# A nanobody against a Novispirillaceae cupin domain protein

The target is an (S)-ureidoglycine aminohydrolase cupin domain-containing protein from Novispirillaceae. The site spans several β-strands, their neighboring loops and a C-terminal tail rich in serine and alanine.

Target sequence: MSLPIDAVRPIDPAAVPAERFTAAPEKLAAGSGEQAVWNVFSDTTGQFHCGLWEGAVGTLRVAYTENELCVLLSGRIELADEAGAVRAFAAGDAFVIPAGFRGEWRTLEACRKIYAIFESASSSSPAAAAD

Starting nanobody: QVQLVESGGGLVQAGGSLRLSCVVSGSTFLIRSIGWYRQAPGKQRELVAAISSAGSTNYVDSVKGRFTISKDNAKKTVYLQMNSLKPEDTADYFCNLEGYTPLNLNVWGQGTQVTVSS

Co-folded model of the target and the binder:
């Protein structure tokens, strides 16, 4: 009837293999663009995903179609909007990046975060949201 | 590393059908969408159809009712079923994978040629 306890998953790099990749060149403003993700859970509707992310020092161009909760475990970052206004975050901080935000994710010290993302199927437009 | 490999292109008469396949190899996580694009000689690449991680689909108007995008998660494959093909559908067809931000994943396949003869 109910889910077993093993369905409750820790967000832990030992629980799933890391996926490592480099940001696309058009999205990379500075640094190597090297990243790693441990995606621990995706719901059956494909709308909710969560896990662990790591990024090297550098700057990524970002354009969010999804809402993202970030909980920083280590490092320091800045988010800059298109006008250049900045908010800084460090280990221990939690914040939400709402859908529609565009700008830069600047990793000032190599960063690890817990992420949770949501994008509604009814509001998503796969190709039209890519920019 | 994530790679996309297209197949299923070829020569077909107008009114015919083809099914394109896009096989995703490597790790497949935090994928926002996979889509089919096409490029005819001398033209810009244009979206044909896309499917999101949640299963939402989007089609360019010129293919609505004729083309269907679908996915098979067990085979890590996205399909484009093309029916009622017209000579105007002649192009190189490319698969594209976009990831959620901030991953900035954007991967293209090498393409498969579709030629529709009148």
């Amino acid at each position: 009837m109910s889910l077993p306890i093993d369905a409750v998953r820790p967000i832990d790099p030992a629980a799933v293999p890391a996926e490592r990749f480099t940001a696309a060149p058009e999205k990379l403003a500075a640094g190597s663009g090297e990243q790693a993700v441990w995606n621990v859970f995706s719901d059956t509707t494909g709308q909710f995903h969560c896990g662990l992310w790591e990024g090297a020092v550098g700057t990524l161009r970002v354009a969010y179609t999804e809402n993202e909760l970030c909980v920083l475990l280590s490092g320091r970052i800045e988010l800059a909007d298109e006008a250049g206004a900045v908010r800084a975050f460090a280990a221990g901080d939690a914040f939400v990046i709402p859908a529609g935000f565009r700008g830069e994710w600047r990793t000032l010290e190599a960063c690890r975060k817990i992420y949770a993302i949501f994008e509604s199927a009814s509001s998503s437009s796969p190709a039209a949201a890519a920019d | 590393q994530v790679q996309l490999v297209e197949s299923g292109g070829g020569l077909v008469q107008a009114g015919g059908s083809l099914r394109l396949s896009c096989v995703v190899s490597g790790s497949t996580f935090l994928i926002r969408s996979i889509g089919w694009y096409r490029q005819a000689p001398g033209k810009q690449r244009e979206l044909v159809a896309a499917i999101s991680s949640a299963g939402s689909t989007n089609y360019v108007d010129s293919v609505k009712g004729r083309f269907t995008i679908s996915k098979d998660n067990a085979k890590k494959t996205v399909y484009l079923q093309m029916n009622s093909l017209k000579p105007e559908d002649t192009a190189d067809y490319f698969c594209n994978l976009e990831g959620y931000t901030p991953l900035n994943l954007n991967v293209w396949g090498q393409g498969t040629q579709v030629t529709v003869s009148s």

All structures and binding effects here are computed, and none is a laboratory measurement. Numbering runs sequentially along each chain rather than by an antibody scheme. Substitutions are always in the binder. Each mutant is built from and compared with the reference, the best design so far.

## Phe29 to Ser and Thr101 to Ala

In CDR1, Phe29 rests against target Glu19 and Asn39. In CDR3, Thr101 contacts target Val62 and Tyr64 and hydrogen-bonds to Ala63 and Glu66. The modelled interaction gets stronger, and this mutant becomes the reference.

Ser29 hydrogen-bonds to target Glu19 through both backbone and side chain, while Ala101 gives up only the Ala63 bond. A hydroxyl plausibly suits the carboxylate better than a ring does, though either substitution could be responsible.

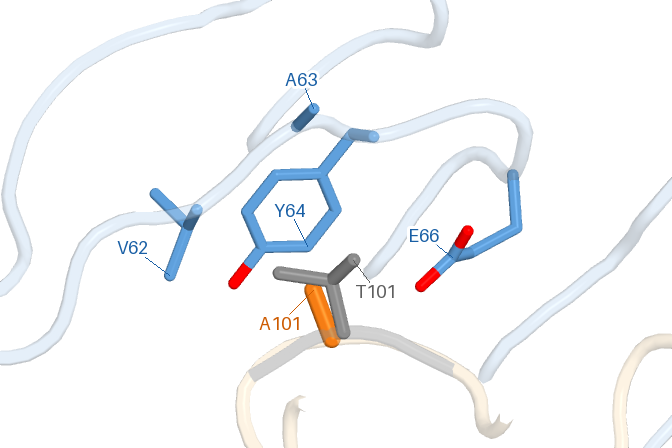
Thr101 to Ala near target Val62, Tyr64 and Glu66, with the old side chain gray, the new one orange and target residues blue. The close-ups each come from a single predicted structure, whose polar contacts are dashed; only those that persist from model to model count as bonds in the text.

## Ser29 to Leu, Ser33 to Ala, Glu98 to Gly and Asn106 to Asp

Ser29 bonds to target Glu19, Ser33 grazes Ser125, Glu98 meets Ala127, and Asn106 bonds to Glu26. The combination is predicted to impair binding severely.

No reliable pose emerges. Leucine cannot replace the serine hydroxyl, and Asp106 might be repelled by target Glu26, but the cause is unresolved.

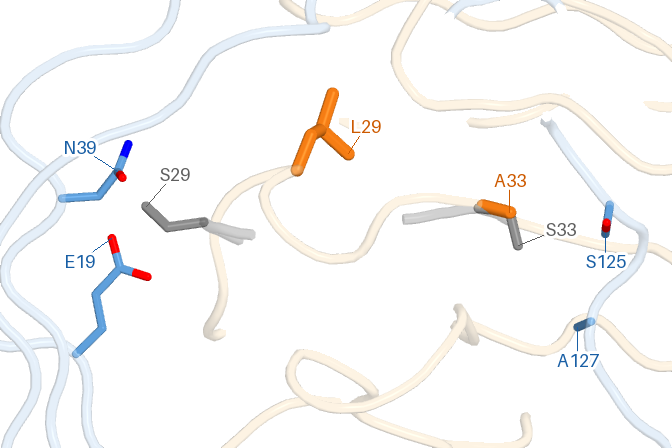
Ser29 to Leu and Ser33 to Ala, overlaid on the earlier pose, with target Glu19, Asn39 and Ser125.

## Thr28 to Arg, Glu98 to Trp, Ala101 to His and Pro102 to Asn

Thr28 brushes target Glu19, Glu98 meets Ala127, Ala101 contacts Val62, Tyr64 and Glu66, and Pro102 lies against Trp53. Here the modelled interaction gets weaker.

Arg28 stays peripheral, Trp98 reaches target Ala129 and Ala130, His101 trades Val62 for Ala63, and Asn102 bonds to Trp53 through its backbone. These contacts do not explain the decline, although losing proline may loosen CDR3.

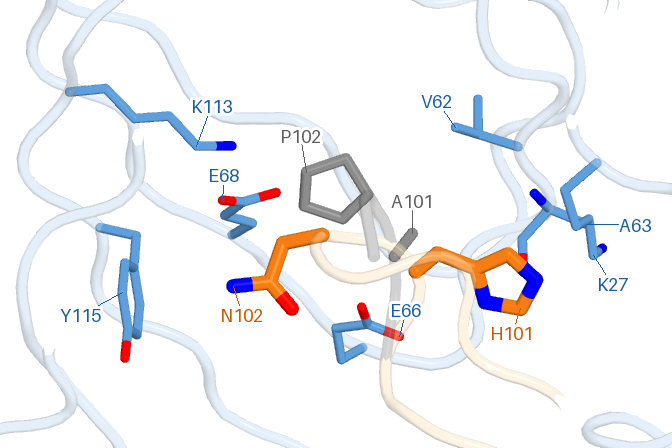
Ala101 to His and Pro102 to Asn near target Val62, Ala63 and Glu66.

## Leu103 to Ile

Leu103 sits against target Phe21, Gln35 and Val37, with a backbone hydrogen bond to Gln35. Predicted binding is essentially unchanged, and the reference stays.

Ile103 retains that bond and the Phe21 and Val37 contacts, so this hydrophobic patch apparently accepts either isomer.

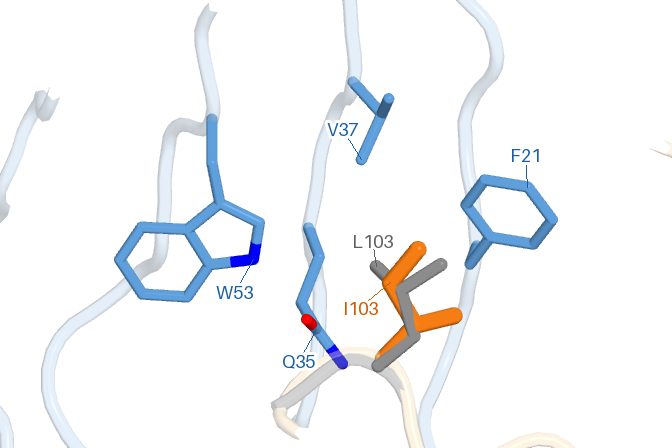
Leu103 to Ile beside target Phe21, Gln35 and Val37.

## Ser33 to Ala

Ser33, in CDR1, only skims target Ser125. The substitution is predicted to boost binding and is carried forward.

Ala33 settles against target Pro126, whose nonpolar ring probably favors a methyl group over a hydroxyl. Alanine alone is thus unlikely to explain the earlier lost pose.

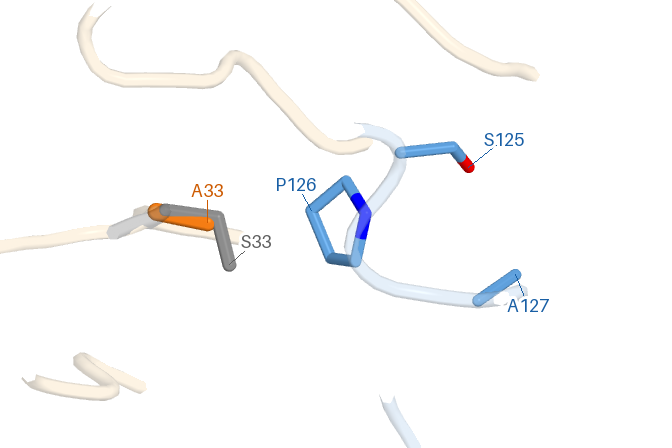
Ser33 to Ala near target Ser125 and Pro126.

## Asn58 to Asp

Asn58, in CDR2, hydrogen-bonds to target Ser125. The modelled interaction holds about level, so the reference keeps asparagine.

Asp58 contacts target Pro126 instead, and binder Arg32 gains a bond to that proline's backbone, perhaps offsetting the lost one.

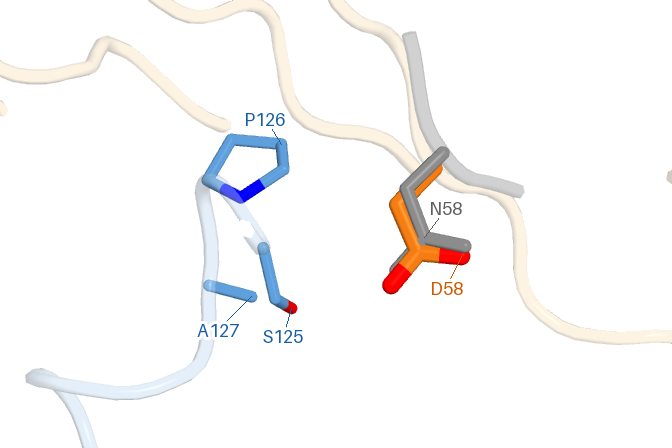
Asn58 to Asp near target Ser125 and Pro126.

## Leu105 to Ile

Leu105, in CDR3, leans on target Phe21. Predicted binding hardly moves, and leucine stays.

Ile105 meets the same ring, presumably offering equivalent nonpolar surface.

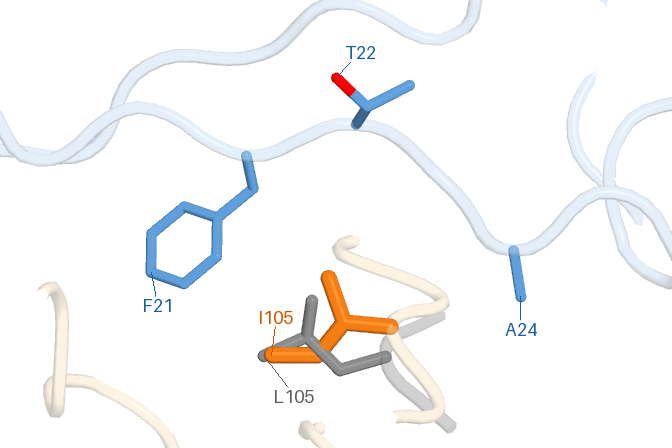
Leu105 to Ile beside target Phe21.

## Leu30 to Phe

Leu30, in CDR1, nestles among target Val37, Asn39, His49 and Tyr115. This single substitution is predicted to diminish binding sharply.

Phe30 retains only Val37. The rigid ring probably cannot fit where leucine does, so hydrophobicity alone seems insufficient.

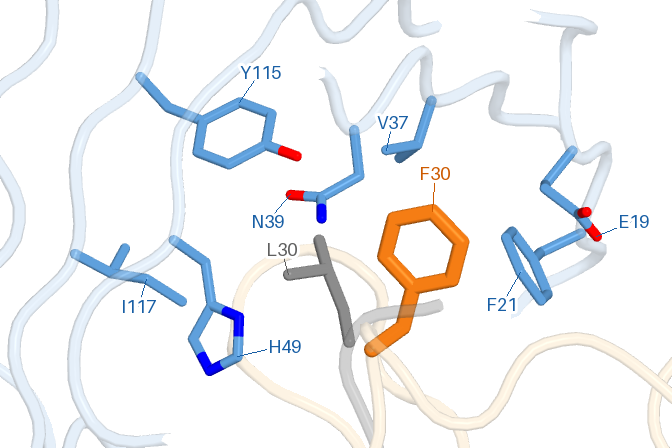
Leu30 to Phe with target Val37, Asn39, His49 and Tyr115.

## Leu30 to Lys, Tyr100 to Gly, Pro102 to Asp and Leu103 to Asn

Leu30 occupies its pocket, and Tyr100 lies against target His49, Glu66, Ile117 and Glu119. Pro102 lightly meets Trp53 and its neighbors, while Leu103 covers Phe21 and Val37. The modelled interaction gets far weaker.

The mutant has no dependable placement, likely because so much nonpolar surface disappears at once.

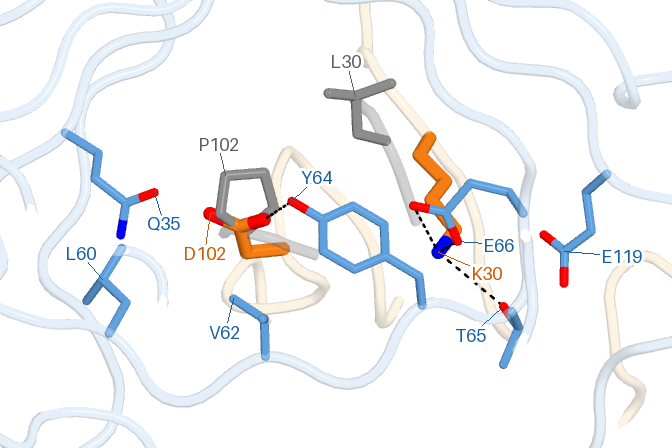
Pro102 to Asp and Leu30 to Lys, with target Gln35, Tyr64 and Glu66.

## Ser27 to Ala, Asn58 to Asp, Gly99 to Ser and Leu103 to Ile

Ser27 touches target Glu19 and Phe21, Asn58 bonds to Ser125, Gly99 has no stable partner, and Leu103 covers Phe21 and Val37. Together the substitutions are predicted to improve binding, and all enter the reference.

Ala27 and Ile103 preserve their contacts, Asp58 meets target Pro126, and Ser99 remains unengaged. Elsewhere, binder Arg32 reaches target Thr65, and binder Ser53 bonds to target His49. Since Asp58 and Ile103 are each neutral alone, the gain may come from Ala27, Ser99 or the combination.

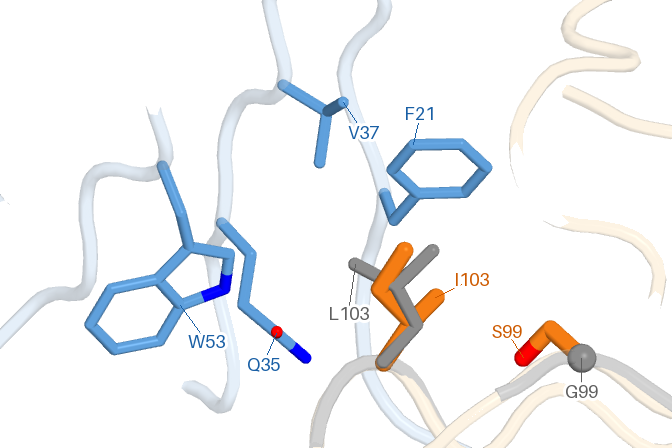
Leu103 to Ile and Gly99 to Ser, with target Phe21, Gln35 and Val37.

## Ile103 to Gln and Leu105 to Gly

Both original residues touch target Phe21, and Ile103 also meets Val37 and Gln35. A much weaker modelled interaction results.

Gln103 keeps its partners, but Gly105 loses contact and binder Ala27 leaves target Phe21. Stripping nonpolar cover from that ring is a plausible cause.

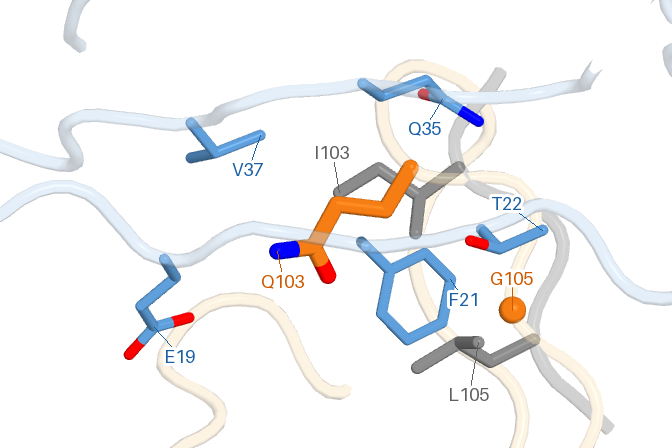
Ile103 to Gln and Leu105 to Gly around target Phe21 and Val37.

## Ser56 to Val, Thr57 to Ile, Pro102 to Arg and Ile103 to Glu

Ser56 hydrogen-bonds to target Ala121 and Ser124, and Thr57 grazes Pro126. Pro102 contacts Gln35 and Trp53, and Ile103 covers Phe21 and Val37. This set is predicted to impair binding.

Val56 forfeits the hydrogen bonds, while Ile57 stays marginal. Arg102 forms a salt bridge with target Glu68 but approaches the positive Lys113, and Glu103 puts charge on the hydrophobic patch. Several of these changes could outweigh the bridge.

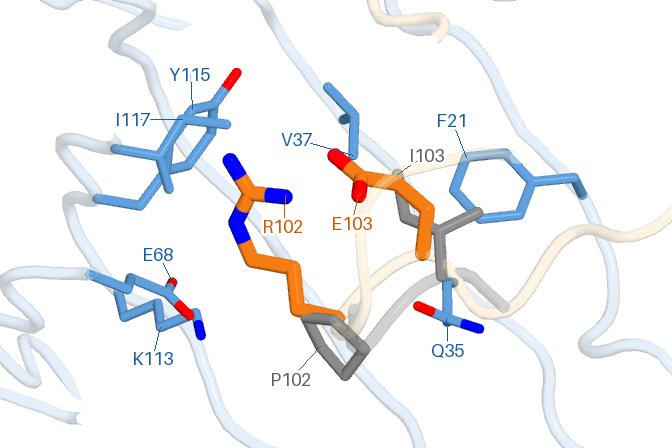
Pro102 to Arg and Ile103 to Glu near target Phe21, Glu68 and Lys113.

## Arg32 to Ser

Arg32, in CDR1, contacts target Thr65 and bonds to the Ser125 backbone. With serine, the modelled interaction gets weaker.

Ser32 has no lasting contact, and binder Ser52 and Ser53 lose target Pro126 and His49, respectively. Arginine's reach probably helps it span the loop and tail.

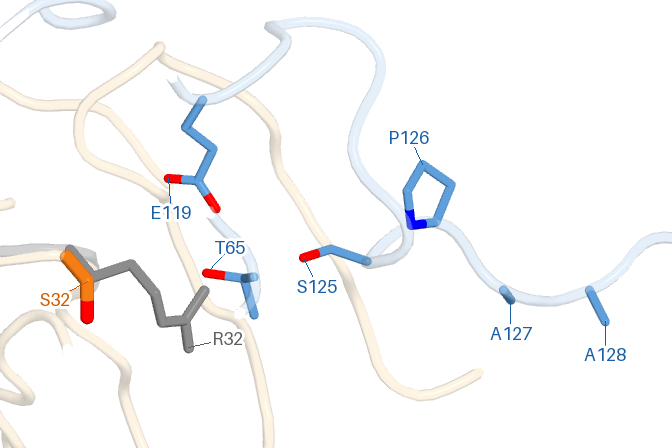
Arg32 to Ser near target Thr65 and Ser125.

## Ser29 to Glu and Ile51 to Ser

Ser29 hydrogen-bonds to target Glu19, while Ile51 just brushes Pro126. The pair is predicted to diminish binding.

Glu29 bonds to target Asn39 but loses the Glu19 bonds and brings like charges together. Ser51 remains marginal, though removing isoleucine could also unsettle CDR2.

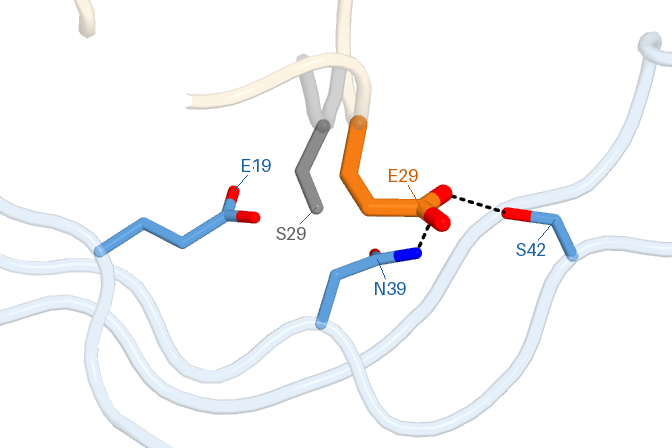
Ser29 to Glu beside target Glu19 and Asn39.

## Leu30 to Gln, Tyr100 to Phe, Asn104 to Tyr and Asn106 to Tyr

Leu30 fills its pocket, and Tyr100 bonds to target Glu119. Asn104 touches Lys27 and bonds to the Arg61 backbone, while Asn106 skims Glu26. The modelled interaction weakens greatly.

Gln30 bonds to target Asn39 and Tyr115 but leaves His49. Phe100 lacks the hydroxyl for Glu119, Tyr104 largely disengages, and Tyr106 meets Ala24 and Glu26. The new contacts apparently cannot repay the losses.

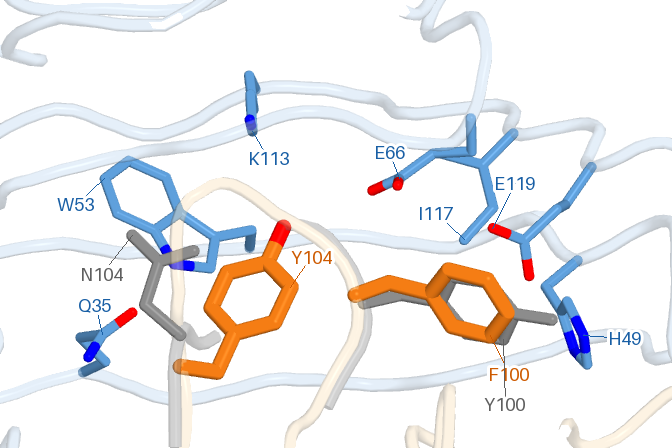
Asn104 to Tyr and Tyr100 to Phe, with the old binder overlaid on the new pose, near target Gln35, His49 and Glu119.

## Ala50 to His and Glu98 to Phe

Ala50 rests on target Pro126, and Glu98 lightly touches Ala129 and Ala130. These substitutions are predicted to impair binding heavily.

No trustworthy pose is found. The larger rings may crowd the target's tail.

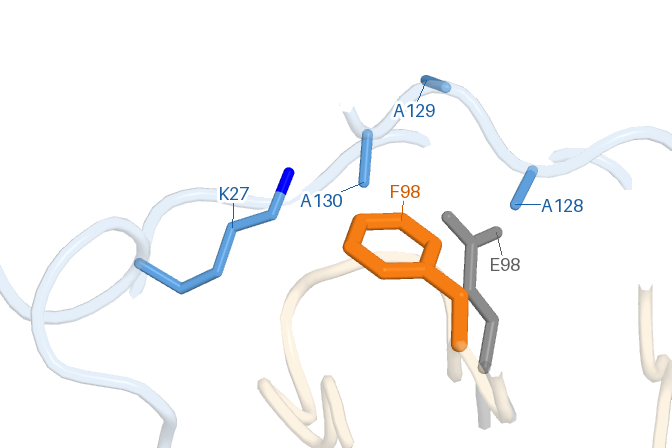
Glu98 to Phe, overlaid on the earlier pose, near target Ala128, Ala129 and Ala130.

## Ala27 to Ser and Ser29 to Leu

Ala27 contacts target Glu19 and Phe21, and Ser29 bonds to Glu19. The mutant's modelled interaction is weaker.

Ser27 gains a bond to target Glu19, but Leu29 merely rests against Glu19 and Asn39, and binder Thr28 loses its backbone bond to Glu19. Disrupting this network is the likely cost.

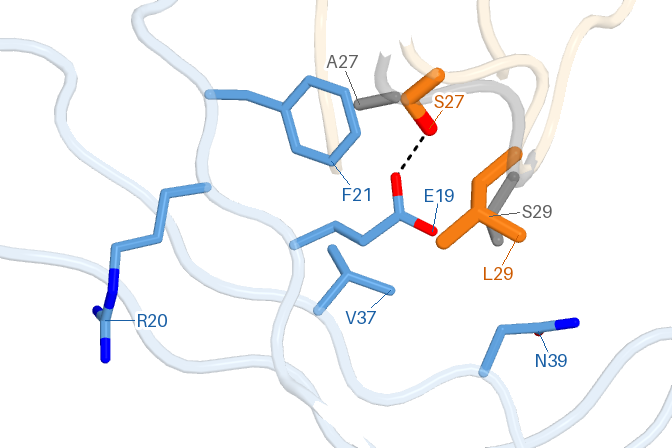
Ser29 to Leu and Ala27 to Ser near target Glu19, Phe21 and Asn39.

## Tyr100 to Trp and Asn104 to Tyr

Tyr100 lies against target Glu66 and Ile117 and bonds to Glu119, while Asn104 meets Lys27 and bonds to Arg61. The larger side chains are predicted to diminish binding.

Trp100 adds target His49 but loses the Glu119 bond, and Tyr104 exchanges the Arg61 bond for a backbone bond to Ala24. Either loss could matter.

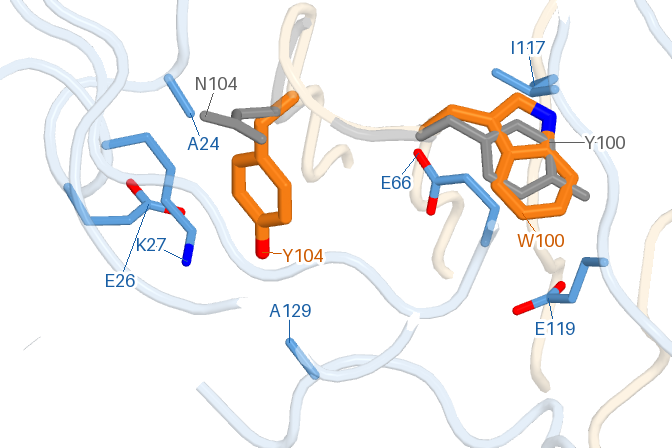
Tyr100 to Trp and Asn104 to Tyr near target Ala24, Lys27 and Glu119.

## The resulting design

The best design carries Ser27 to Ala, Phe29 to Ser, Ser33 to Ala, Asn58 to Asp, Gly99 to Ser, Thr101 to Ala and Leu103 to Ile. It is predicted to bind far better than the start, with moderate confidence in the modelled interface.

Final sequence: QVQLVESGGGLVQAGGSLRLSCVVSGATSLIRAIGWYRQAPGKQRELVAAISSAGSTDYVDSVKGRFTISKDNAKKTVYLQMNSLKPEDTADYFCNLESYAPINLNVWGQGTQVTVSS

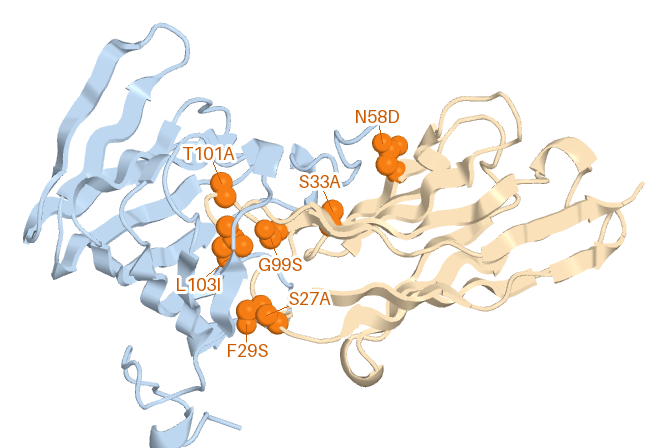
The final complex, with the target pale blue, the binder pale orange and side chains differing from the start as orange spheres.

## What the target wants from a binder

In CDR1, single substitutions show that the predictions favor leucine at 30 for the pocket by target Val37 and Tyr115, long arginine at 32, and alanine at 33 against target Pro126. Leucine and isoleucine serve about equally at CDR3 positions 103 and 105, over target Phe21.

Less directly, combined substitutions support serine at 29 for target Glu19, serine at 56 for the tail, tyrosine at 100 for target Glu119, and asparagine at 104 for the target Arg61 backbone. Compact Ala101 and Pro102 complete the preferred CDR3.

The predictions disfavor phenylalanine at 30 and a short serine at 32. More tentatively, they disfavor acid beside target Glu19, polar or missing side chains over Phe21, and bulky rings at binder positions 50 and 98 beside the tail.